# Fitting an antibody to the strand and helix of an HNH endonuclease

This site on a Fusarium HNH endonuclease poses a mixed chemical problem. An exposed strand offers backbone hydrogen bonds and neighboring glutamates, while hydrophobic side chains and an arginine sit close by. A binder has to cover the greasy parts without leaving the charges stranded.

Our binder is an antibody Fv. Nothing here has been tested at the bench: structures and binding outcomes alike are model predictions.

Target: MSKTPQAYSWEHKIPRGLVKDGVILHNALSEIYDSGNFAYEEVGANIVLTAFLEEPKDFLAQLVKKNAIKSPEPEKKE

Starting Fv: VH: EVQLVESGGGLVQPGGSLRLSCAASGFSLLFASMHWVRQAPGKGLEWVAGIRLVEGATYYADSVKGRFTISADTSKNTAYLQMNSLRAEDTAVYYCARGPSSPRSYFTYWGQGTLVTVSS VL: DIQMTQSPSSLSASVGDRVTITCRASQDINFFLAWYQQKPGKAPKLLISWANRLQSGVPSRFSGSGSGTDFTLTISSLQPEDFATYYCQQYDSYPLTFGQGTKVEIK

Here is the predicted structure of the unmutated complex.
């Protein structure tokens, strides 16, 4: 396990304004990724998440379902 | 923008106590790990203590365990280092640093440091 | 505790030189390695995290490589503002530990 492939981390941005509660967010991420497989920090208007697992692809929907973030507003521009 | 401002350094006799403060702005401590890193005059960097606010987890270097206590007050967005039973070898500039909320932390933002001098 | 050993302890170089600084960990730390630059009287500044991820705002002449136990910071073309002391730091496990530093001086 001494080798680390460079392509095995995934960066996600969560708008800070969608976060309902920081402890709930942390617990939800721990359920999704398990402890030790993610890190996050506040950068500007976002929480920037670095995950060491590609799945799940619907992680934002899971955060909404776990009550960690608000639903993003539907896109209305056409 | 992120700012970290240390205060509370000074001159103290061996066996004395000091409390350092790190006032943070531009982010919430809840989304970070906060650390104290010290540098003795003319020497390298030494990590001293860390706290991850979301879990309340605290960590210490062996050289300070039992003597130093890291804490934070989220209502004031401020981290603290209580230093008891100070020794001459604790003489250093003490930096407050912010890292990601992770058991594994590097230090993205640093304060400008506060000097602690422990001398007879 | 994980010991971090930097090499060399100091070096002299000219503007435009390619500079290489190495850092060795006493055990496998995967990619949990950061590099910092520190100028006299100033706080350290993060250059690189995760062994090779350049921090935003850091010039592209800085690069990091390695994994496991052997890591390298490279400055491809040294500039006058790069004369400083450089530190590596492991964050695989507590206690978090730094290398002893490498001072880069003008020749």
């Amino acid at each position: 396990m001494s080798k680390t492939p460079q392509a095995y981390s995934w960066e996600h941005k969560i708008p800070r304004g969608l976060v309902k509660d920081g402890v709930i967010l942390h617990n939800a991420l721990s359920e999704i990724y398990d402890s030790g497989n993610f890190a996050y920090e506040e950068v500007g208007a976002n929480i920037v998440l670095t995950a060491f697992l590609e799945e799940p692809k619907d992680f934002l929907a899971q955060l909404v379902k776990k009550n960690a973030i608000k639903s993003p507003e539907p896109e209305k521009k056409e | 923008e992120v700012q970290l401002v240390e205060s509370g350094g000074g001159l103290v006799q061996p066996g004395g106590s000091l409390r350092l403060s790190c006032a943070a702005s531009g982010f919430s401590l809840l989304f970070a790990s906060m650390h104290w890193v010290r540098q003795a005059p003319g020497k390298g960097l030494e990590w001293v203590a860390g706290i991850r606010l979301v879990e309340g987890a605290t960590y210490y270097a062996d050289s300070v365990k039992g003597r130093f206590t890291i804490s934070a007050d989220t209502s004031k967005n401020t981290a603290y280092l209580q230093m008891n039973s100070l020794r001459a070898e604790d003489t250093a500039v003490y930096y407050c640093a912010r890292g990601p909320s992770s058991p594994r932390s590097y230090f993205t933002y640093w304060g400008q440091g506060t000097l602690v001098t422990v001398s007879s | 505790d994980i010991q971090m050993t930097q090499s060399p302890s100091s070096l002299s170089a000219s503007v435009g030189d390619r500079v290489t600084i190495t850092c060795r960990a006493s055990q496998d730390i995967n990619f949990f390695l950061a590099w910092y630059q520190q100028k006299p009287g100033k706080a350290p500044k993060l250059l690189i995290s995760w062994a090779n991820r350049l921090q935003s705002g850091v010039p592209s002449r800085f690069s990091g490589s390695g994994s496991g136990t052997d890591f390298t910071l490279t400055i491809s073309s040294l500039q006058p503002e790069d004369f400083a002391t450089y530190y590596c730091q492991q964050y695989d496990s507590y206690p978090l530990t730094f290398g002893q530093g490498t001072k880069v001086e003008i020749k």

Binder residues are marked HC (heavy chain) or LC (light chain) and numbered sequentially along each chain. Unmarked residues belong to the target. Each round modifies the current lead, the best design so far.

## Round 1: HC Arg52Ala and HC Ser101Val

HC Arg52, in CDR-H2, has no lasting target contact. HC Ser101, in CDR-H3, pairs backbones with Tyr40, rests against it and adds another hydrogen bond.

The variant's predicted grip is far tighter than before, and both swaps carry forward. Valine gives up the extra bond but keeps the pairing and packing, while HC Pro103 now meets Gly36. Valine's preference for strand geometry may help, though either swap could be responsible.

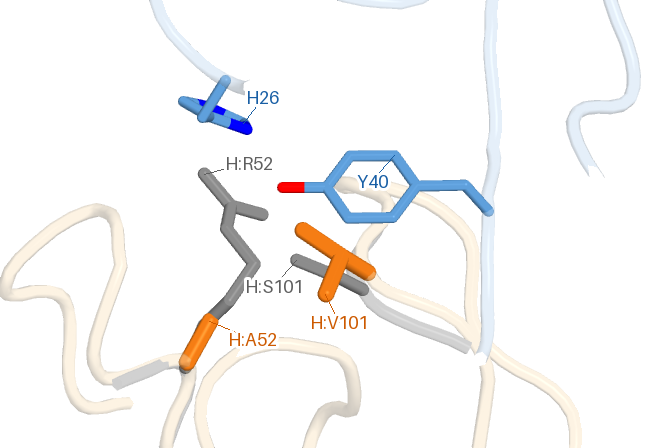
HC Ser101Val and HC Arg52Ala with His26 and Tyr40, showing old side chains in gray, new ones in orange and target residues in blue. Only one of the repeated predictions is pictured each time, with dashes for its possible hydrogen bonds; the discussion ignores those that don't recur across predictions.

## Round 2: HC Arg104Asp

HC Arg104, in CDR-H3, hydrogen-bonds to the Gly36 backbone.

Set against the current lead, the variant is a weaker predicted binder and is dropped. Aspartate finds a salt bridge with Lys3 but cannot donate a hydrogen bond to Gly36, apparently a poor trade.

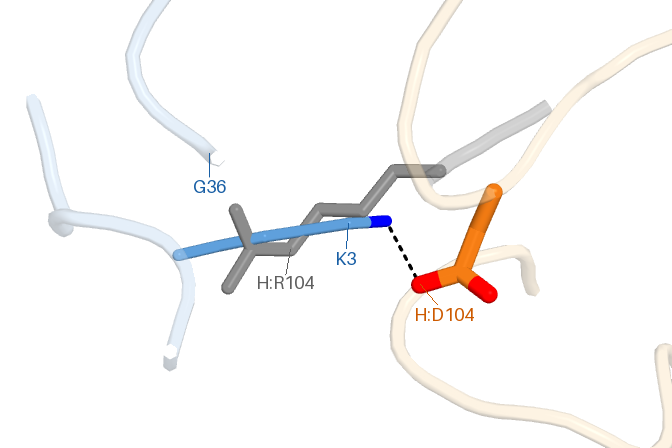
HC Arg104Asp with Lys3 and Gly36.

## Round 3: HC Phe27Tyr and HC Phe31Ile

In CDR-H1, HC Phe27 grazes Glu42, while HC Phe31 nestles among Arg16, Val19, Gly22, Glu42 and Ile47.

Predicted binding deteriorates sharply, so the lead stands. Tyrosine still grazes Glu42, but isoleucine only brushes Gly22 and Tyr40, and HC Ser28 loses its backbone bond to Glu42. The smaller, branched side chain probably cannot fill the ring's space.

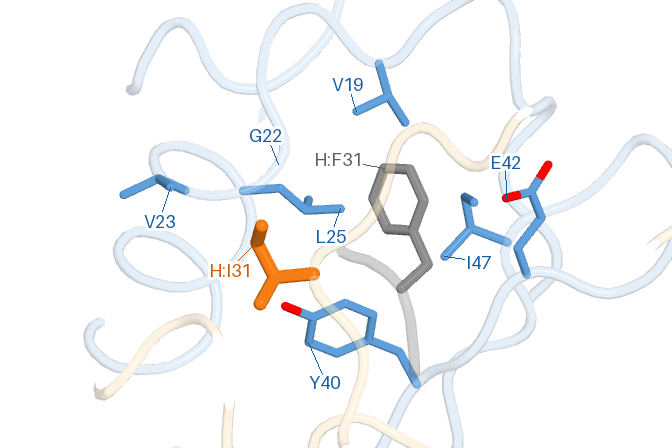
HC Phe31Ile amid target residues including Val19, Gly22, Tyr40, Glu42 and Ile47.

## Round 4: HC Leu30Lys

HC Leu30, in CDR-H1, makes only glancing contact with Tyr40.

The variant is expected to bind much worse and is discarded. Lysine finds no stable partner, although LC Arg53 gains a salt bridge with Glu11. The contacts do not explain so large a loss.

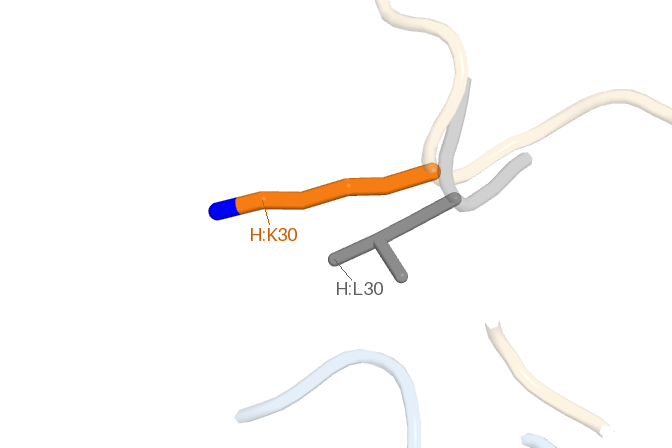
HC Leu30Lys, with no target residue close enough to draw.

## Round 5: HC Ser33Ile

HC Ser33, also in CDR-H1, makes no consistent contact with the target.

The modeled complex suggests that the swap tightens binding, and it joins the lead. Isoleucine does not engage the target either, so any benefit may be indirect, perhaps through firmer loop packing.

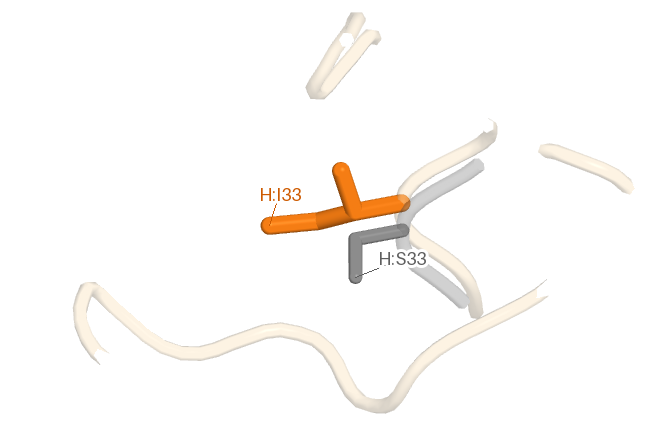
HC Ser33Ile, with no target residue in drawing range.

## Round 6: LC Phe32Val and LC Arg53Gln

LC Phe32, in CDR-L1, has no regular target partner. LC Arg53, in CDR-L2, skims Gln6, Glu11 and Thr50.

The predicted grip is about as tight as before, and neither swap is kept. Valine stays out of contact and glutamine brushes Gln6, suggesting that these side chains contribute little in this lead.

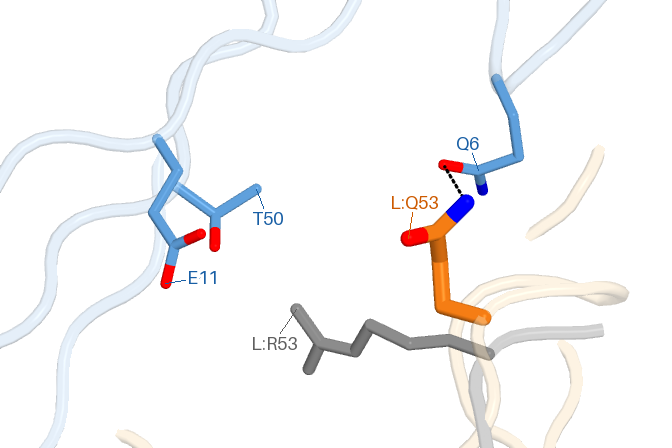
LC Arg53Gln with Gln6, Glu11 and Thr50.

## Round 7: HC Gly99Ser and HC Arg104Asn

Within CDR-H3, HC Gly99 lightly touches Glu41, and HC Arg104 bonds to the Gly36 backbone.

Compared with the current lead, this is a weaker binder in the model, so it is set aside. Neither new residue holds a target contact. As in round 2, losing arginine's reach to Gly36 is a plausible cost, though replacing glycine may also matter.

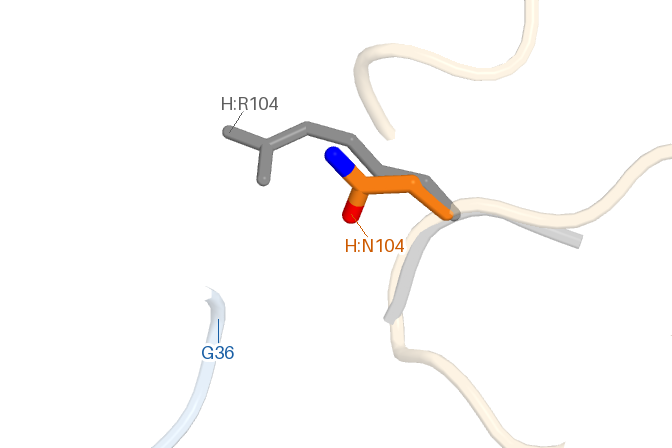
HC Arg104Asn with Gly36.

## Round 8: HC Val101Ser and HC Pro103Tyr

HC Val101 pairs with and packs against Tyr40. Further along CDR-H3, HC Pro103 rests on Gly36.

Computed binding falls steeply, and the lead is unchanged. Serine keeps the Tyr40 contacts and HC Ser102 gains a bond to the Phe38 backbone, but tyrosine fails to settle on the target. Removing two conformationally restricted residues may loosen the loop.

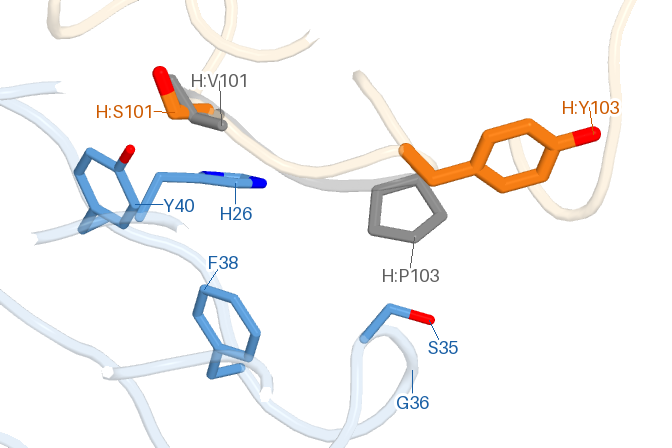
HC Val101Ser and HC Pro103Tyr with His26, Ser35, Gly36, Phe38 and Tyr40.

## Round 9: HC Pro103Lys

HC Pro103, lying against Gly36, now changes alone.

The variant probably binds better, according to the model, and becomes the current lead. Lysine lies against Gly36 too, with no new salt bridge, so the contacts leave the gain unexplained.

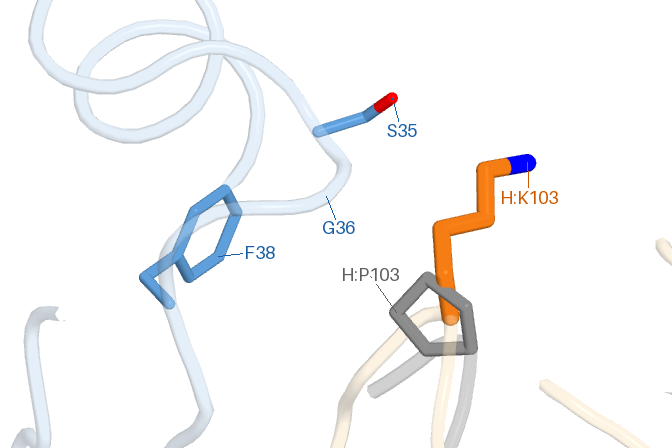
HC Pro103Lys with Ser35, Gly36 and Phe38.

## Round 10: HC Ser28Thr and HC Val101Ser

HC Ser28, in CDR-H1, bonds through its backbone to Glu42, while HC Val101 pairs with Tyr40.

Modeling suggests that these swaps loosen binding, and both are dropped. Yet the backbone bonds survive, threonine adds a hydrogen bond to Arg16 and serine adds one to Tyr40. Elsewhere, HC Leu30 meets Val23 and HC Phe27 slips off Glu42. Valine's shape may be worth more than the extra polar contacts.

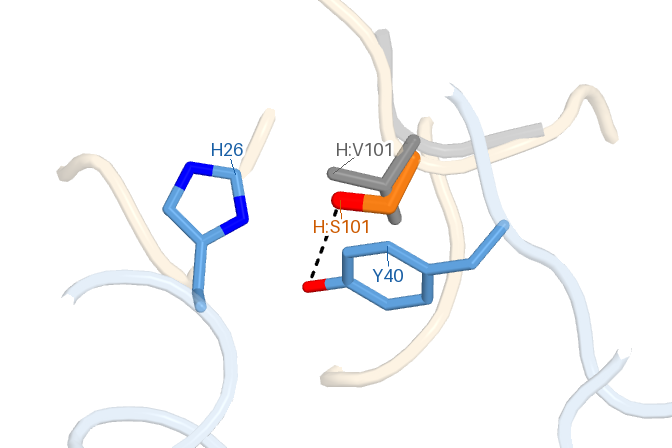
HC Val101Ser with His26 and Tyr40.

## Round 11: HC Ser105Thr and LC Tyr91His

Neither HC Ser105 in CDR-H3 nor LC Tyr91 in CDR-L3 has a persistent target contact.

The variant's computed grip is tighter than before, so both swaps stay. The new residues also sit off the target. Better support for the binding loops is possible, but the contacts offer no explanation.

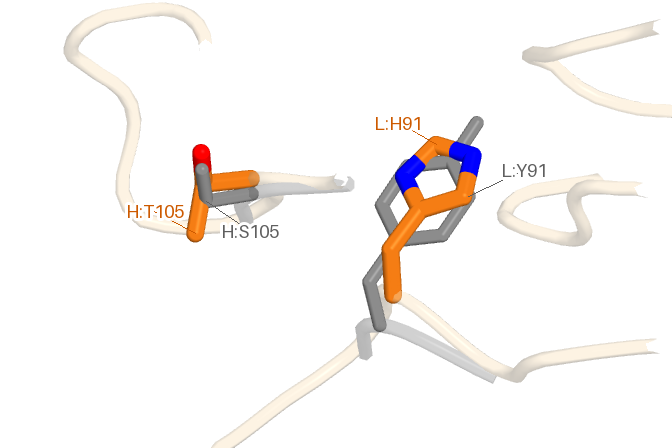
HC Ser105Thr and LC Tyr91His, with no target residue near enough to show.

## Round 12: HC Arg98Lys and HC Gly99Phe

HC Arg98, at the base of CDR-H3, forms a salt bridge with Glu41 and bonds to the Glu42 backbone. HC Gly99 grazes Glu41.

Beside the current lead, the variant is a far weaker predicted binder and goes no further. Lysine keeps the salt bridge but loses the backbone bond, and phenylalanine finds no target partner. Arginine's forked head may be needed, or the added ring may distort the loop.

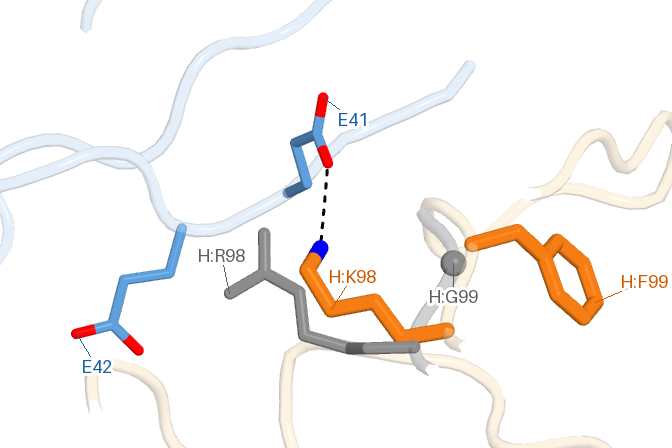
HC Arg98Lys and HC Gly99Phe with Glu41 and Glu42.

## Round 13: HC Phe31Arg and HC Pro100Asn

HC Phe31 covers the patch around Val19 and Ile47, and HC Pro100, in CDR-H3, leans on Glu41.

Predicted binding deteriorates badly, so neither swap survives. Asparagine still meets Glu41. Arginine forms a salt bridge with Glu42 but sits near the like charge of Arg16 and abandons the hydrophobic contacts, both likely costs. HC Ser28 also loses Glu42, and HC Val54 loses Val23.

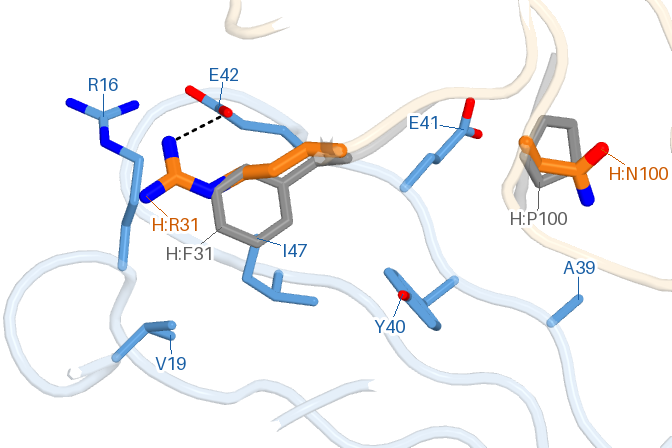
HC Phe31Arg and HC Pro100Asn with target residues including Arg16, Val19, Glu41, Glu42 and Ile47.

## Round 14: HC Ser28Gly and HC Lys103Pro

HC Ser28 makes its backbone bond to Glu42, and HC Lys103 rests on Ser35 in this lead.

The variant is expected to bind about equally, and the lead stays. Glycine keeps the bond, which needs no side chain, and proline returns to Gly36. HC Phe31 gains backbone pairing with Glu42 while HC Ser102 loses its bond to Phe38, so opposing effects may cancel.

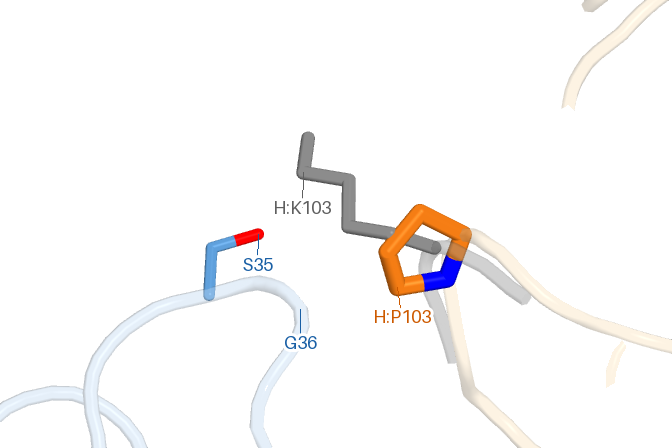
HC Lys103Pro with Ser35 and Gly36.

## Round 15: HC Phe31Lys and HC Pro100Trp

These swaps replace the ring beside Val19 and Ile47 and the proline against Glu41.

The model suggests much looser binding, and the pair is rejected. It cannot place the variant reliably, so the new contacts are unknown. A charge on the hydrophobic patch or excess bulk by the strand could each contribute.

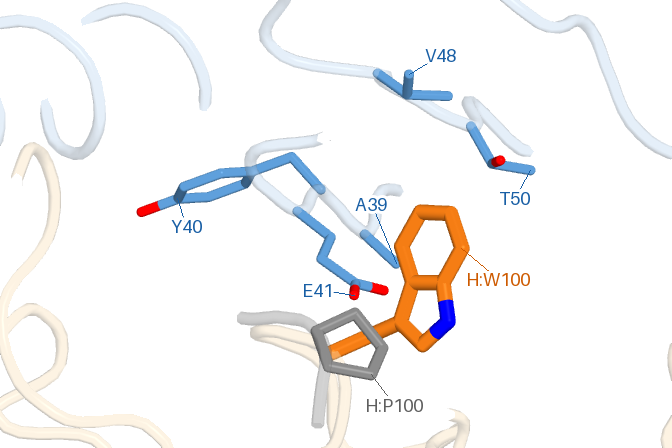
HC Pro100Trp with Ala39, Tyr40, Glu41, Val48 and Thr50.

## Round 16: HC Thr108Ser

HC Thr108, in CDR-H3, hydrogen-bonds to Glu41 and presses against it.

The predicted grip is essentially no tighter or looser, so threonine stays. Serine preserves the bond while HC Arg98 takes up packing against Glu41, suggesting that the methyl group is dispensable.

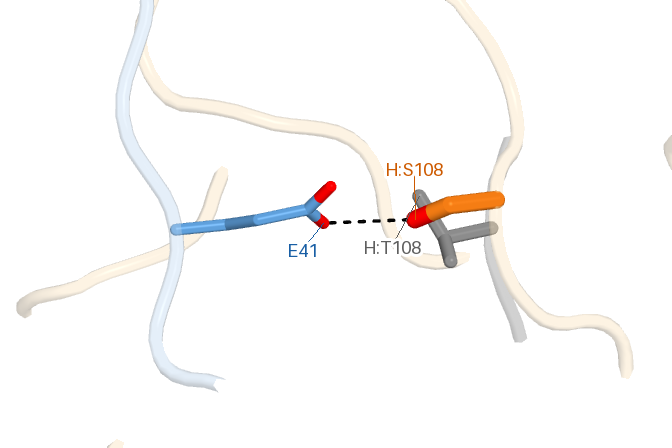
HC Thr108Ser with Glu41.

## Round 17: HC Ser28Thr

HC Ser28, whose backbone bonds to Glu42, is now swapped alone.

The variant is a roughly equivalent binder in the model and is not adopted. Threonine keeps that bond and adds one to Arg16 without evident benefit. This points to HC Val101Ser as the liability in round 10, although the lead has changed since.

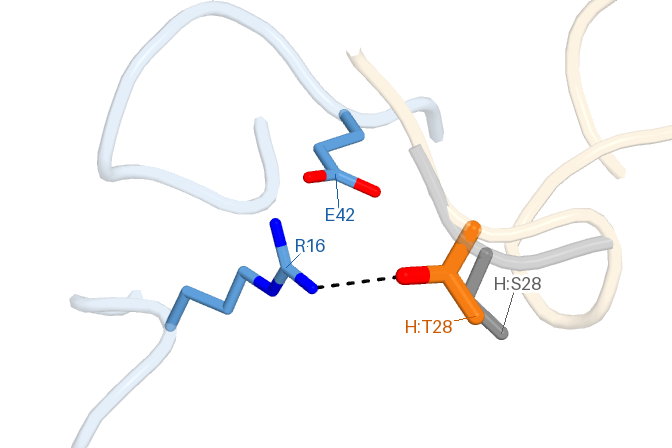
HC Ser28Thr with Arg16 and Glu42.

## Round 18: HC Phe27Asn and HC Ser102Asn

HC Phe27 lies against Glu42. HC Ser102, in CDR-H3, bonds to the Phe38 backbone and touches Ala39.

Relative to the current lead, predicted binding drops sharply, and both swaps are discarded. The asparagines keep those contacts, and HC Asn27 adds a bond to the Glu42 backbone. However, HC Arg98 loses its links to Glu41 and Glu42, and HC Lys103 leaves Ser35. The damage probably comes through these neighbors.

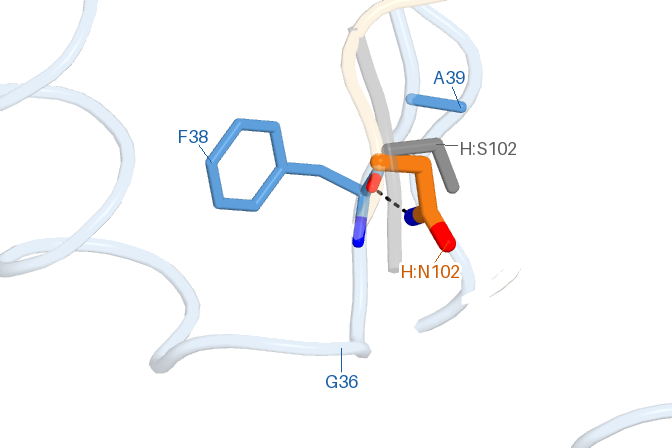
HC Ser102Asn with Gly36, Phe38 and Ala39.

## The resulting design

The best design is the round 11 lead, carrying HC Ser33Ile, HC Arg52Ala, HC Ser101Val, HC Pro103Lys, HC Ser105Thr and LC Tyr91His. It is predicted to bind far better than the start, with a confidently modeled interface.

Final Fv: VH: EVQLVESGGGLVQPGGSLRLSCAASGFSLLFAIMHWVRQAPGKGLEWVAGIALVEGATYYADSVKGRFTISADTSKNTAYLQMNSLRAEDTAVYYCARGPVSKRTYFTYWGQGTLVTVSS VL: DIQMTQSPSSLSASVGDRVTITCRASQDINFFLAWYQQKPGKAPKLLISWANRLQSGVPSRFSGSGSGTDFTLTISSLQPEDFATYYCQQHDSYPLTFGQGTKVEIK

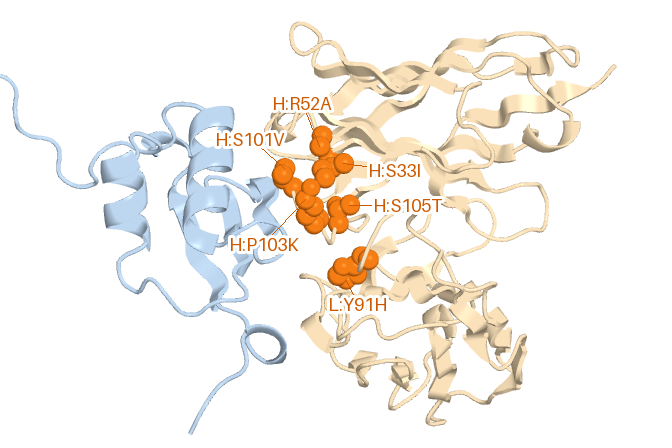
The whole final complex, with the target pale blue, the binder pale orange and side chains that differ from the start as orange spheres.

## What this target wants

Along the strand, the predictions favor a CDR-H3 that engages the target's backbone. HC Arg98 holds Glu41 and Glu42, a branched hydrophobic HC Val101 pairs with Tyr40, and the long HC Arg104 reaches Gly36. Either serine or threonine at HC 108 supplies a hydroxyl for Glu41. On the hydrophobic patch, the predictions favor the aromatic HC Phe31, though it is never swapped alone. HC Val54 against Val23 and His26, and LC Trp50 against Ala39 and Phe52, extend the interface but remain untested.

The model also prefers leucine at HC 30, isoleucine at HC 33 and, in a single swap, lysine over proline at HC 103, for reasons the contacts do not reveal. It disfavors variants that put charge at HC 30 or HC 31, shorten HC Arg104, or bring large rings into HC 99, HC 100 or HC 103, though those rings always arrive with a second swap. Above all, it gives no reward for a new hydrogen bond or salt bridge bought at the expense of the existing anchors.